User: The target is a ferrous iron transporter FeoA-like domain-containing protein from Phycisphaerales.

Target sequence: MVATESQQVYTVGVIVTEPTRTKPIRLTQLAQGQSARLDSSSLPDIQTEELRAMGLGPECELRVCKMGEPCIIWLGSGAGGCRIALAKKLADHLHVRPC

Starting binder: PLSEEEIDEIIAEVFRRARKILKENGIKPNQLVLIKIPDPDSPDFSPDPILPFKDGGSLTLSLNYEGFNFTVEVLQ

Predicted complex (target, then binder):
């Protein structure tokens, strides 16, 4: 009985793990001064689209200026930077991947 | 010149005023989004953001405070 090295190579190829993605957290779980990228929204599609139209869409880069009520963030991509204030209740529905 | 902290306090006060205006008009402010203002360190710090009126699930308020014109979105 011969165990083939191709099975070992195939197993190694299967074991070659894809990079582990950081679990998204709620935007409100970021600390002041922390940067992240927007991952997803649990808001209704209409509201999600309106936020996207303001520049708060998937993969946008953001930084927390002040955490609280309101939650104030800096959007640094696309428009030369700006501040947006969100109700904390709304920010709780946004998920981000910390940078 | 305004510090980042002073700008954030101005934004927070505008947010509180928007909620008060909505309450006084019988509108429950469930979800507020305050529009952007420029970075205070920008050499062209003269915010003049005119956000488009949006149909559907949002209401827009305009407020002047501390020399800035703010547009507040209320997501319905």
């Amino acid at each position: 009985m011969v165990a083939t090295e191709s099975q070992q190579v195939y197993t190694v190829g299967v074991i070659v793990t894809e990079p582990t993605r950081t679990k998204p957290i709620r935007l409100t779980q970021l600390a002041q001064g922390q940067s992240a990228r927007l991952d997803s929204s649990s808001l209704p599609d209409i509201q999600t689209e309106e936020l996207r139209a303001m520049g708060l869409g998937p993969e946008c880069e953001l930084r927390v200026c002040k955490m609280g009520e309101p939650c104030i963030i800096w959007l640094g991509s696309g428009a030369g930077g700006c501040r947006i204030a969100l109700a904390k209740k709304l920010a709780d529905h946004l998920h981000v991947r910390p940078c | 010149p305004l510090s980042e902290e002073e700008i954030d306090e101005i934004i927070a006060e505008v947010f509180r005023r928007a909620r008060k205006i909505l309450k006084e008009n019988g509108i429950k402010p469930n979800q507020l989004v305050l529009i952007k203002i420029p970075d205070p360190d920008s050499p062209d710090f003269s915010p003049d953001p005119i956000l488009p009126f949006k149909d559907g699930g949002s209401l827009t308020l305009s407020l002047n405070y501390e020399g800035f014109n703010f547009t507040v979105e209320v997501l319905q």

All structures and binding effects here come from computation rather than measurement.

What happens with tryptophan in place of both Val33 and Ile35, aspartate in place of Lys36 and leucine in place of Ile37 in the binder?

Advisor: Predicted binding is sharply reduced. In the starting binder, Val33 on the first strand rests against the target's Leu51, Met54 and Leu86, and Ile37 pairs its backbone with target Arg83. The mutant cannot be placed reliably. The tryptophans may be too bulky, but no single edit can be blamed.

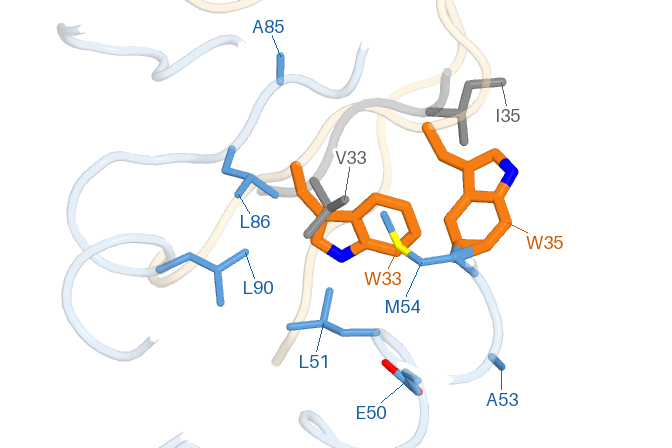
Tryptophan in place of Val33 and Ile35 near target Leu51, Met54 and Leu86, with old side chains gray, new ones orange and target residues blue. Throughout, dashed lines are the polar contacts of just the one model drawn; only those that persist from model to model count as bonds in the text.

User: What about isoleucine in place of the binder's Leu51?

Advisor: This is predicted to be neutral. Neither side chain at this loop position holds a contact with the target, though binder Lys36 loses its packing against target Cys82. The starting binder remains the parent sequence.

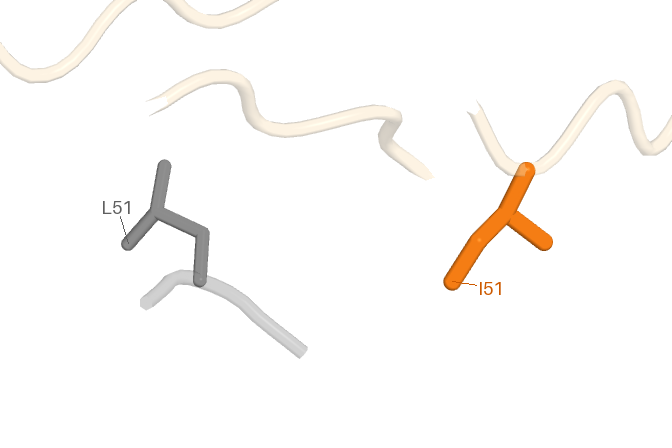
Isoleucine in place of binder Leu51, with the old binder overlaid on the new pose.

User: And glutamine in place of Glu4, histidine in place of Arg19, valine in place of Ser58 and tyrosine in place of Leu75?

Advisor: The set is predicted to be strongly deleterious. Binder Glu4 and Arg19 originally form salt bridges with target Arg83 and Glu69, while binder Leu75 nestles among target Gln47, Glu50, Leu51 and Leu90. Removing those charges or enlarging the leucine could matter, but the mutant has no dependable pose to inspect.

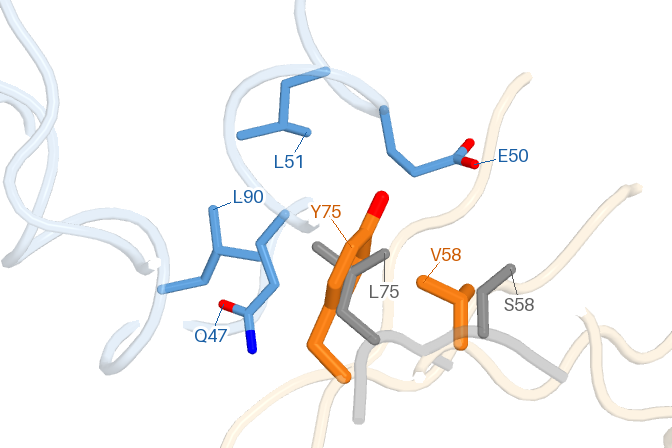
Tyrosine in place of Leu75 and valine in place of Ser58, with target Gln47, Glu50, Leu51 and Leu90.

User: How do threonine in place of Ala12 and methionine in place of Lys36 fare?

Advisor: Predicted binding is improved, and this mutant becomes the parent sequence. On the binder's first helix, Thr12 packs against target Pro70, which alanine only grazed. On the first strand, Met36 makes a backbone hydrogen bond with target Arg83, where lysine leaned on target Cys82. Either edit may help, despite a lost salt bridge between binder Glu9 and target Lys66.

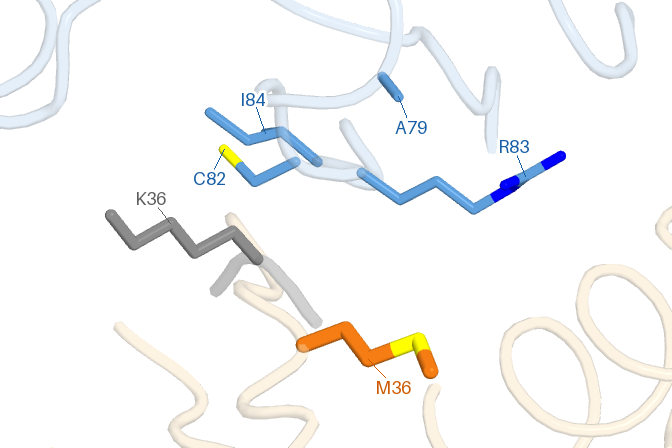
Methionine in place of Lys36, beside target Cys82, Arg83 and Ile84.

User: What about tyrosine in place of Phe15, arginine in place of Lys20, and lysine in place of both Ile35 and Asn64?

Advisor: Predicted binding is essentially unchanged, so the parent sequence stays. Binder Tyr15 gains a hydrogen bond to target Glu69 but gives up phenylalanine's packing against target Ala85 and Leu86. Binder Lys35 adds contact with target Cys82 and Ile84, while Thr12 leaves target Pro70. Positions 20 and 64 make no lasting contact. The gains and losses may cancel.

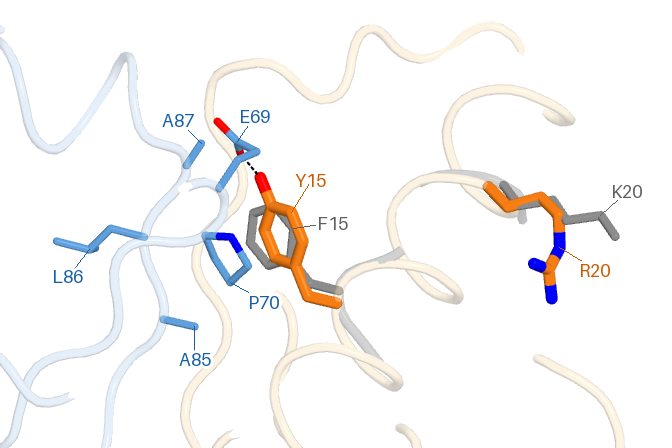
Tyrosine in place of Phe15 and arginine in place of Lys20, with target Glu69, Pro70 and Ala87.

User: What does serine in place of Lys28 do?

Advisor: It is predicted to be beneficial and is carried forward. Neither residue at this loop position engages the target, so the effect is presumably indirect. Nearby, binder Asn30 now packs against target Lys89, and binder Gln76 reaches target Ile46 and forms a backbone hydrogen bond to target Glu50.

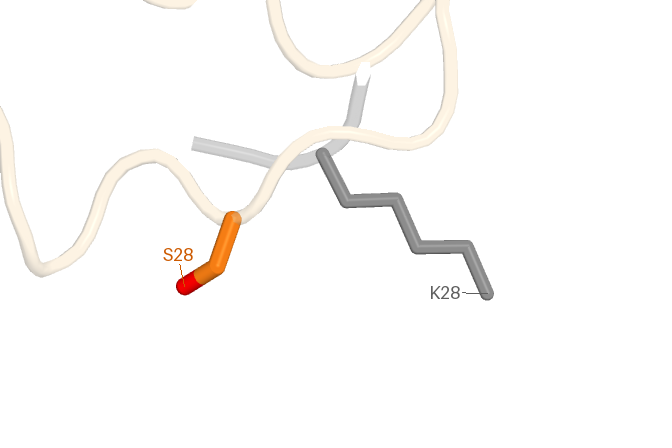
Serine in place of Lys28, with no target residue near enough to draw.

User: And aspartate in place of Asn30, serine in place of Gln31, and alanine in place of both Pro47 and Leu63?

Advisor: Together they improve predicted binding, giving a new parent sequence. In the loop before the binder's first strand, Asp30 keeps asparagine's packing against target Lys89 and adds a salt bridge. The compact Ser31 settles against target Leu90, which glutamine only brushed. Binder positions 47 and 63 have no stable target contact. Charge pairing is a plausible contributor, though this mutant does not isolate it.

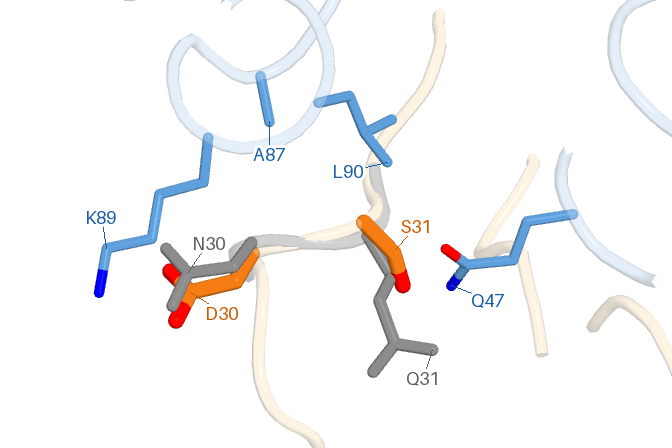
Aspartate in place of Asn30 and serine in place of Gln31, near target Lys89 and Leu90.

User: What follows from alanine in place of Leu34 and tyrosine in place of Ser46?

Advisor: Predicted binding is greatly reduced. Binder Leu34 packs against target Ala85 and pairs with its backbone. With alanine there, the pose shifts: Ala34 meets target Met54 instead, and binder Leu32 loses its backbone bond to target Ala87. Tyr46 finds no lasting partner. The leucine may help keep the strand in register.

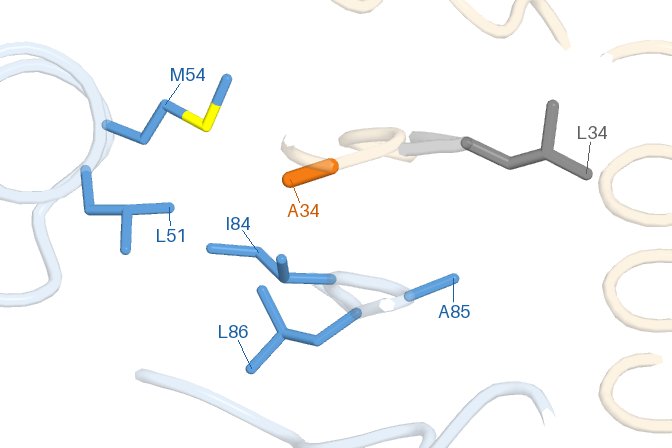
Alanine in place of Leu34 near target Met54 and Ala85, with the old binder overlaid on the new pose.

User: How about isoleucine in place of Leu32 and lysine in place of Val33?

Advisor: This pair is predicted to be strongly deleterious. Binder Ile32 preserves the backbone bond to target Ala87. Lys33 forms a salt bridge with target Glu50 and still touches target Met54, but loses valine's contact with target Leu86. A charged side chain probably suits this hydrophobic patch poorly, even with a partner available.

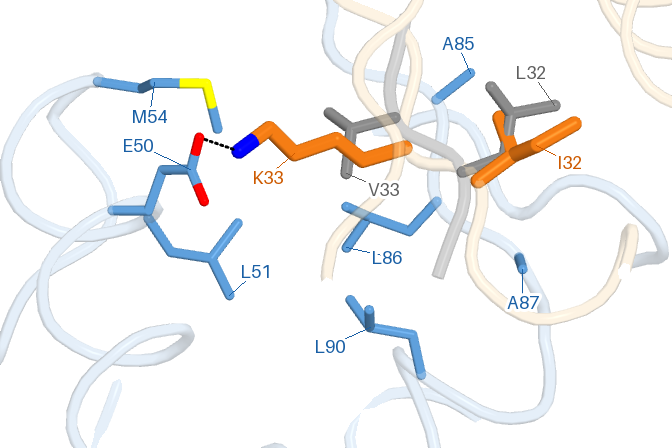
Lysine in place of Val33 and isoleucine in place of Leu32, with target Glu50, Met54, Leu86 and Ala87.

User: What about glutamine in place of Ile7, asparagine in place of both Thr12 and Asp30, and lysine in place of Met36?

Advisor: A large reduction in binding is predicted. Binder Gln7 gains a hydrogen bond to target Arg83, but Asn12 only skims target Pro70, and Asn30 cannot form the salt bridge with target Lys89. Binder Lys36 keeps the backbone bond to target Arg83 without methionine's packing, so that bond does not require methionine. The losses may add up.

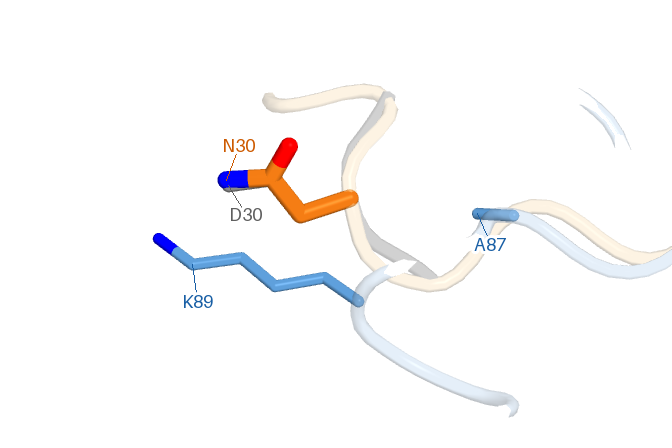
Asparagine in place of Asp30, beside target Ala87 and Lys89.

User: And tyrosine in place of Pro52?

Advisor: The edit is predicted to be strongly deleterious. The loop proline has no regular target contact, whereas tyrosine reaches target Met54 and the pose shifts. Binder Leu32 loses its backbone bond to target Ala87, which pairs with binder Val33 instead, and Phe15 leaves target Leu86. The new contact appears to come at the expense of the existing alignment.

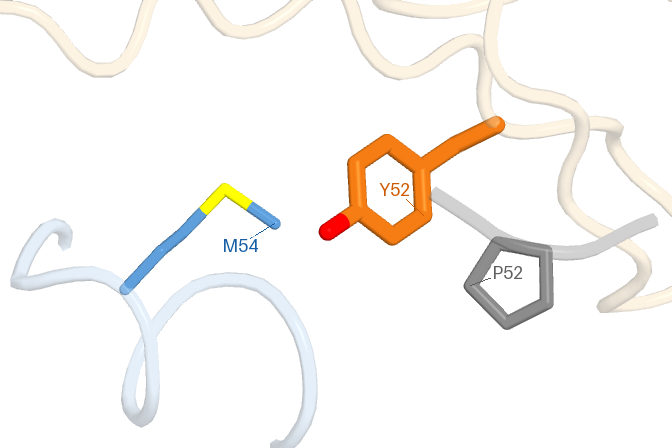
Tyrosine in place of Pro52 near target Met54, with the old binder overlaid on the new pose.

User: What does aspartate in place of Glu4 do?

Advisor: It leaves predicted binding about unchanged and is not kept. The shorter acid on the first helix retains the salt bridge with target Arg83, but loses its packing there and the bridge to target Arg63. Binder Ile7 now packs against that same Arg83, perhaps compensating.

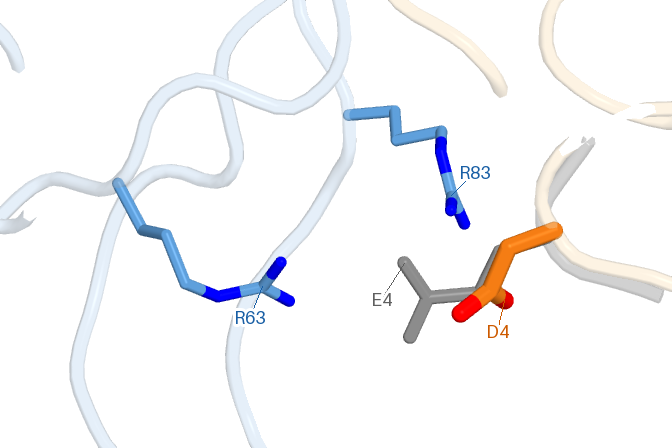
Aspartate in place of Glu4, with target Arg63 and Arg83.

User: What about alanine in place of Thr12, asparagine in place of Asp30, glutamine in place of Ser31 and lysine in place of Met36?

Advisor: Predicted binding is reduced. These edits restore starting residues, loosening the packing against target Pro70, Leu90 and Arg83 and removing the salt bridge to target Lys89. That supports the parent sequence's residues as a group, without showing which matters most.

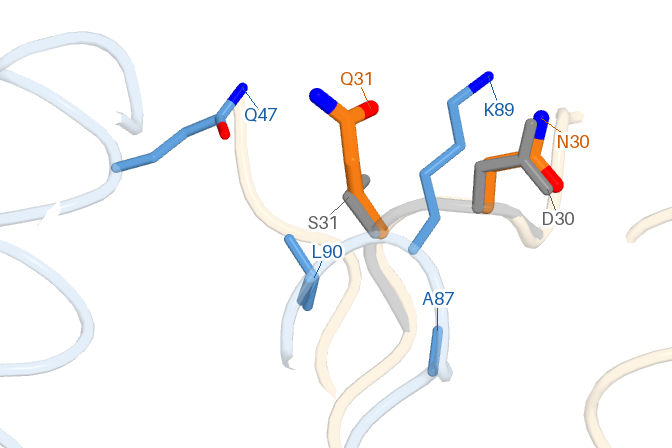
Asparagine in place of Asp30 and glutamine in place of Ser31, near target Lys89 and Leu90.

User: How does tyrosine in place of both Ser46 and Pro52 fare?

Advisor: The mutant is predicted to be neutral, and the parent sequence stands. Both loop positions gain contacts: Tyr46 hydrogen-bonds to target Arg83, and Tyr52 lies against target Met54. Meanwhile binder Glu73 leaves that methionine and Leu75 leaves target Gln47. Since Tyr52 alone is so costly, Tyr46 seems to offset it, possibly through the new hydrogen bond.

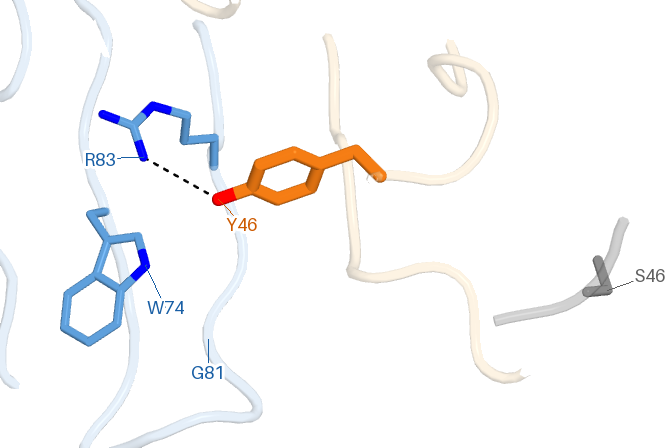
Tyrosine in place of Ser46 near target Trp74, Gly81 and Arg83, with the old binder overlaid on the new pose.

User: And tyrosine in place of Ser46 by itself?

Advisor: That is predicted to be deleterious. Like the serine, Tyr46 now has no persistent target contact, and binder Gln76 loses its backbone hydrogen bond to target Glu50. The tyrosine's bond to target Arg83 apparently depends on Tyr52, and the two edits' effects do not simply add.

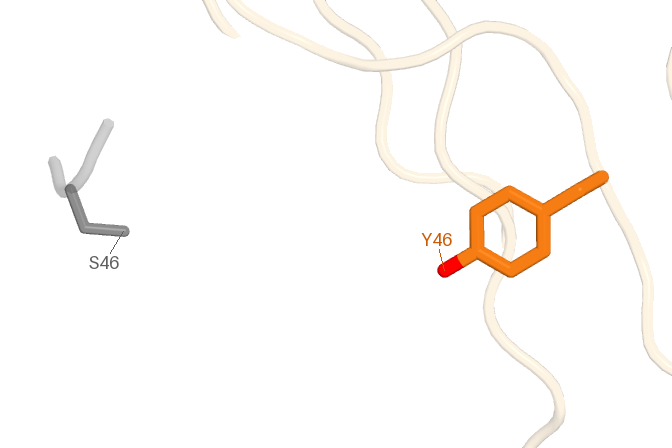
Tyrosine in place of Ser46, with the old binder overlaid on the new pose.

User: What about aspartate in place of Glu4 with tyrosine in place of Pro52?

Advisor: Predicted binding is sharply reduced. Binder Asp4 again bridges to target Arg83 but not Arg63, and binder Glu73 and Leu75 lose packing against target Met54 and Gln47. The single mutants point to Tyr52 as the likelier cause. It makes no sustained target contact here, so the cost may lie in how the loop behaves without proline, which the contacts cannot settle.

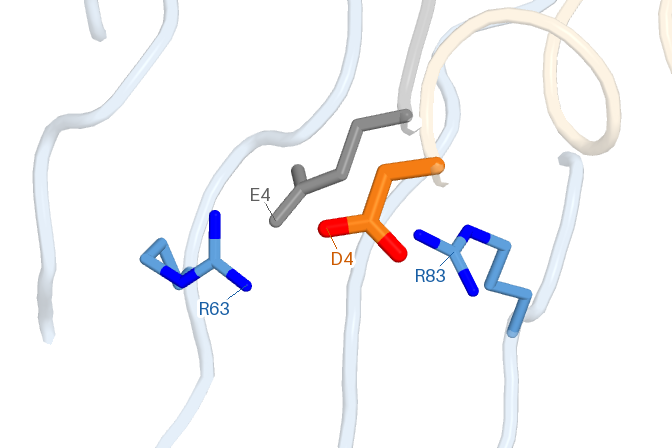
Aspartate in place of Glu4, beside target Arg63 and Arg83.

User: And leucine in place of Ile11, valine in place of Thr12, tyrosine in place of Phe15 and tryptophan in place of Met36?

Advisor: The combination is predicted to be strongly deleterious. Binder Leu11 and Trp36 keep their predecessors' contacts, but Val12 moves from target Pro70 to Lys66. Binder Tyr15 again trades target Ala85 and Leu86 for a hydrogen bond to target Glu69. That trade also appears in a neutral mutant, so the contacts do not fully explain so large a drop.

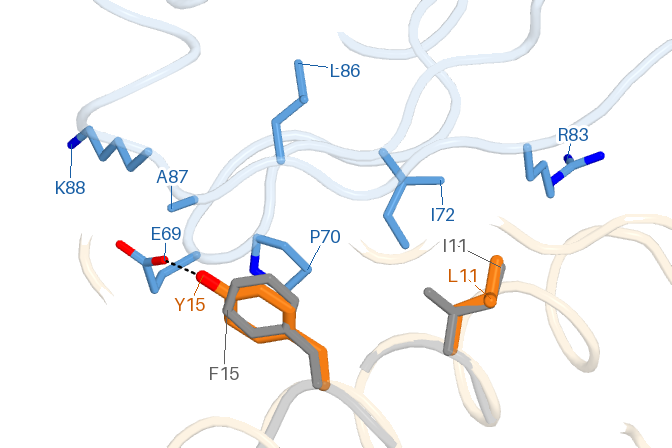
Tyrosine in place of Phe15 and leucine in place of Ile11, with target Glu69, Pro70, Ile72 and Arg83.

User: What does arginine in place of Ser58 do?

Advisor: Predicted binding is effectively unchanged, and the edit is not adopted. The loop serine has no settled target contact, and arginine only grazes target Glu50 without forming a salt bridge.

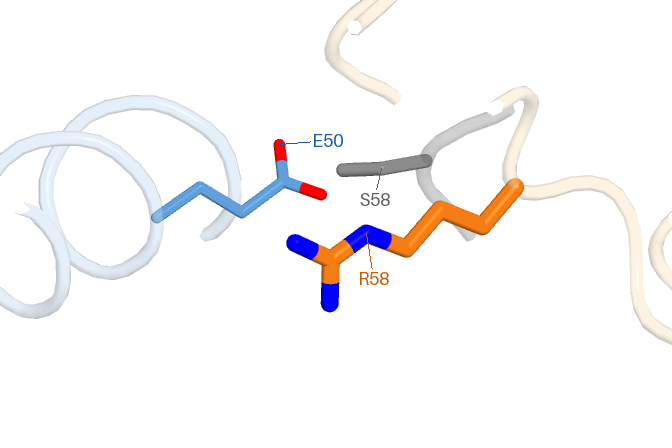
Arginine in place of Ser58, near target Glu50.

User: How about tyrosine in place of Asp8, methionine in place of Phe15, and isoleucine in place of both Pro29 and Leu34?

Advisor: These greatly reduce predicted binding. Binder Tyr8 packs against target Cys65, Lys66 and Ile72 but forfeits the salt bridge to target Arg83. Met15 keeps target Pro70 and Ala85 while losing Glu69, Leu86 and Ala87. Binder Ile34 preserves the strand contacts, and Ile29 loses proline's faint touch on target Ala87. The missing acid and aromatic ring are plausible causes, though neither is tested alone.

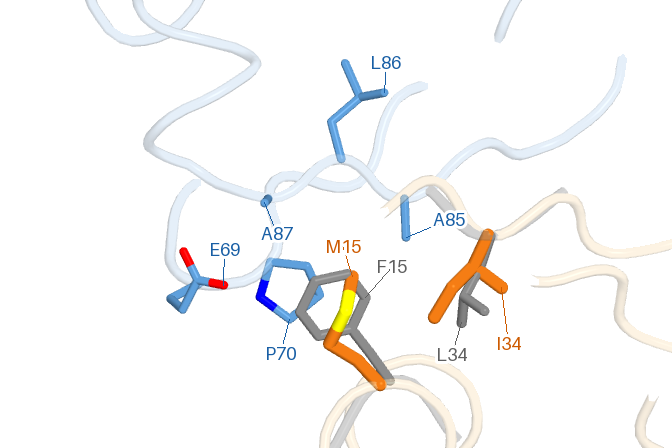
Methionine in place of Phe15 and isoleucine in place of Leu34, with target Glu69, Pro70, Ala85, Leu86 and Ala87.

User: Which design comes out best overall?

Advisor: It is the current parent sequence: PLSEEEIDEIITEVFRRARKILKENGISPDSLVLIMIPDPDSPDFSADPILPFKDGGSLTLSANYEGFNFTVEVLQ

It carries Thr12, Ser28, Asp30, Ser31, Met36, Ala47 and Ala63. Its predicted binding is greatly improved over the start, and its interface is modelled with confidence.

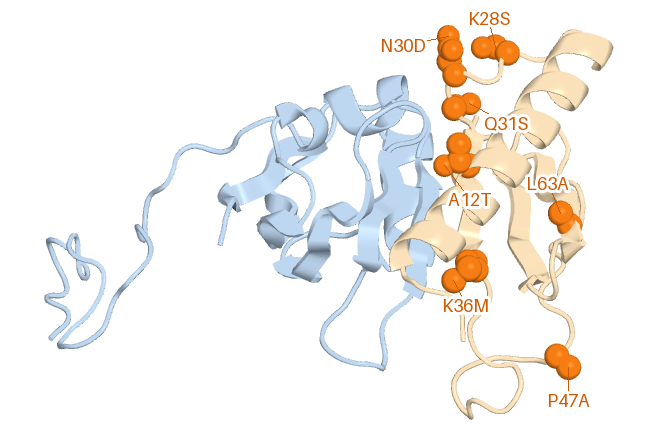
The final complex, with the target pale blue, the binder pale orange and side chains that differ from the start as orange spheres.

User: What does this target want from a binder?

Advisor: The predictions favor a strand whose positions 32, 34 and 36 pair with the backbone of target Ala87, Ala85 and Arg83. Hydrophobic side chains suit it: a compact valine at 33 against target Met54 and Leu86, leucine at 34 and methionine at 36.

On the binder's helix, they favor acids at 4 and 8 facing target Arg83, isoleucine at 11 against target Ile72, threonine at 12 against target Pro70, phenylalanine at 15 spanning target Pro70 and Ala85 to Ala87, and arginine at 19 facing target Glu69. In the loops, they favor serine at 28, an acid at 30 for target Lys89, a small residue at 31 beside target Leu90, and leucine at 75 against target Leu51 and Leu90. Among the retained edits, only Ser28 is tested alone, and most other preferences are inferred from contacts and grouped edits.

The predictions argue against charge or bulk at binder position 33, trimming 34 to alanine, and tyrosine at either 46 or 52 alone. They favor preserving the strand's register and its hydrophobic packing over adding contacts that disturb them.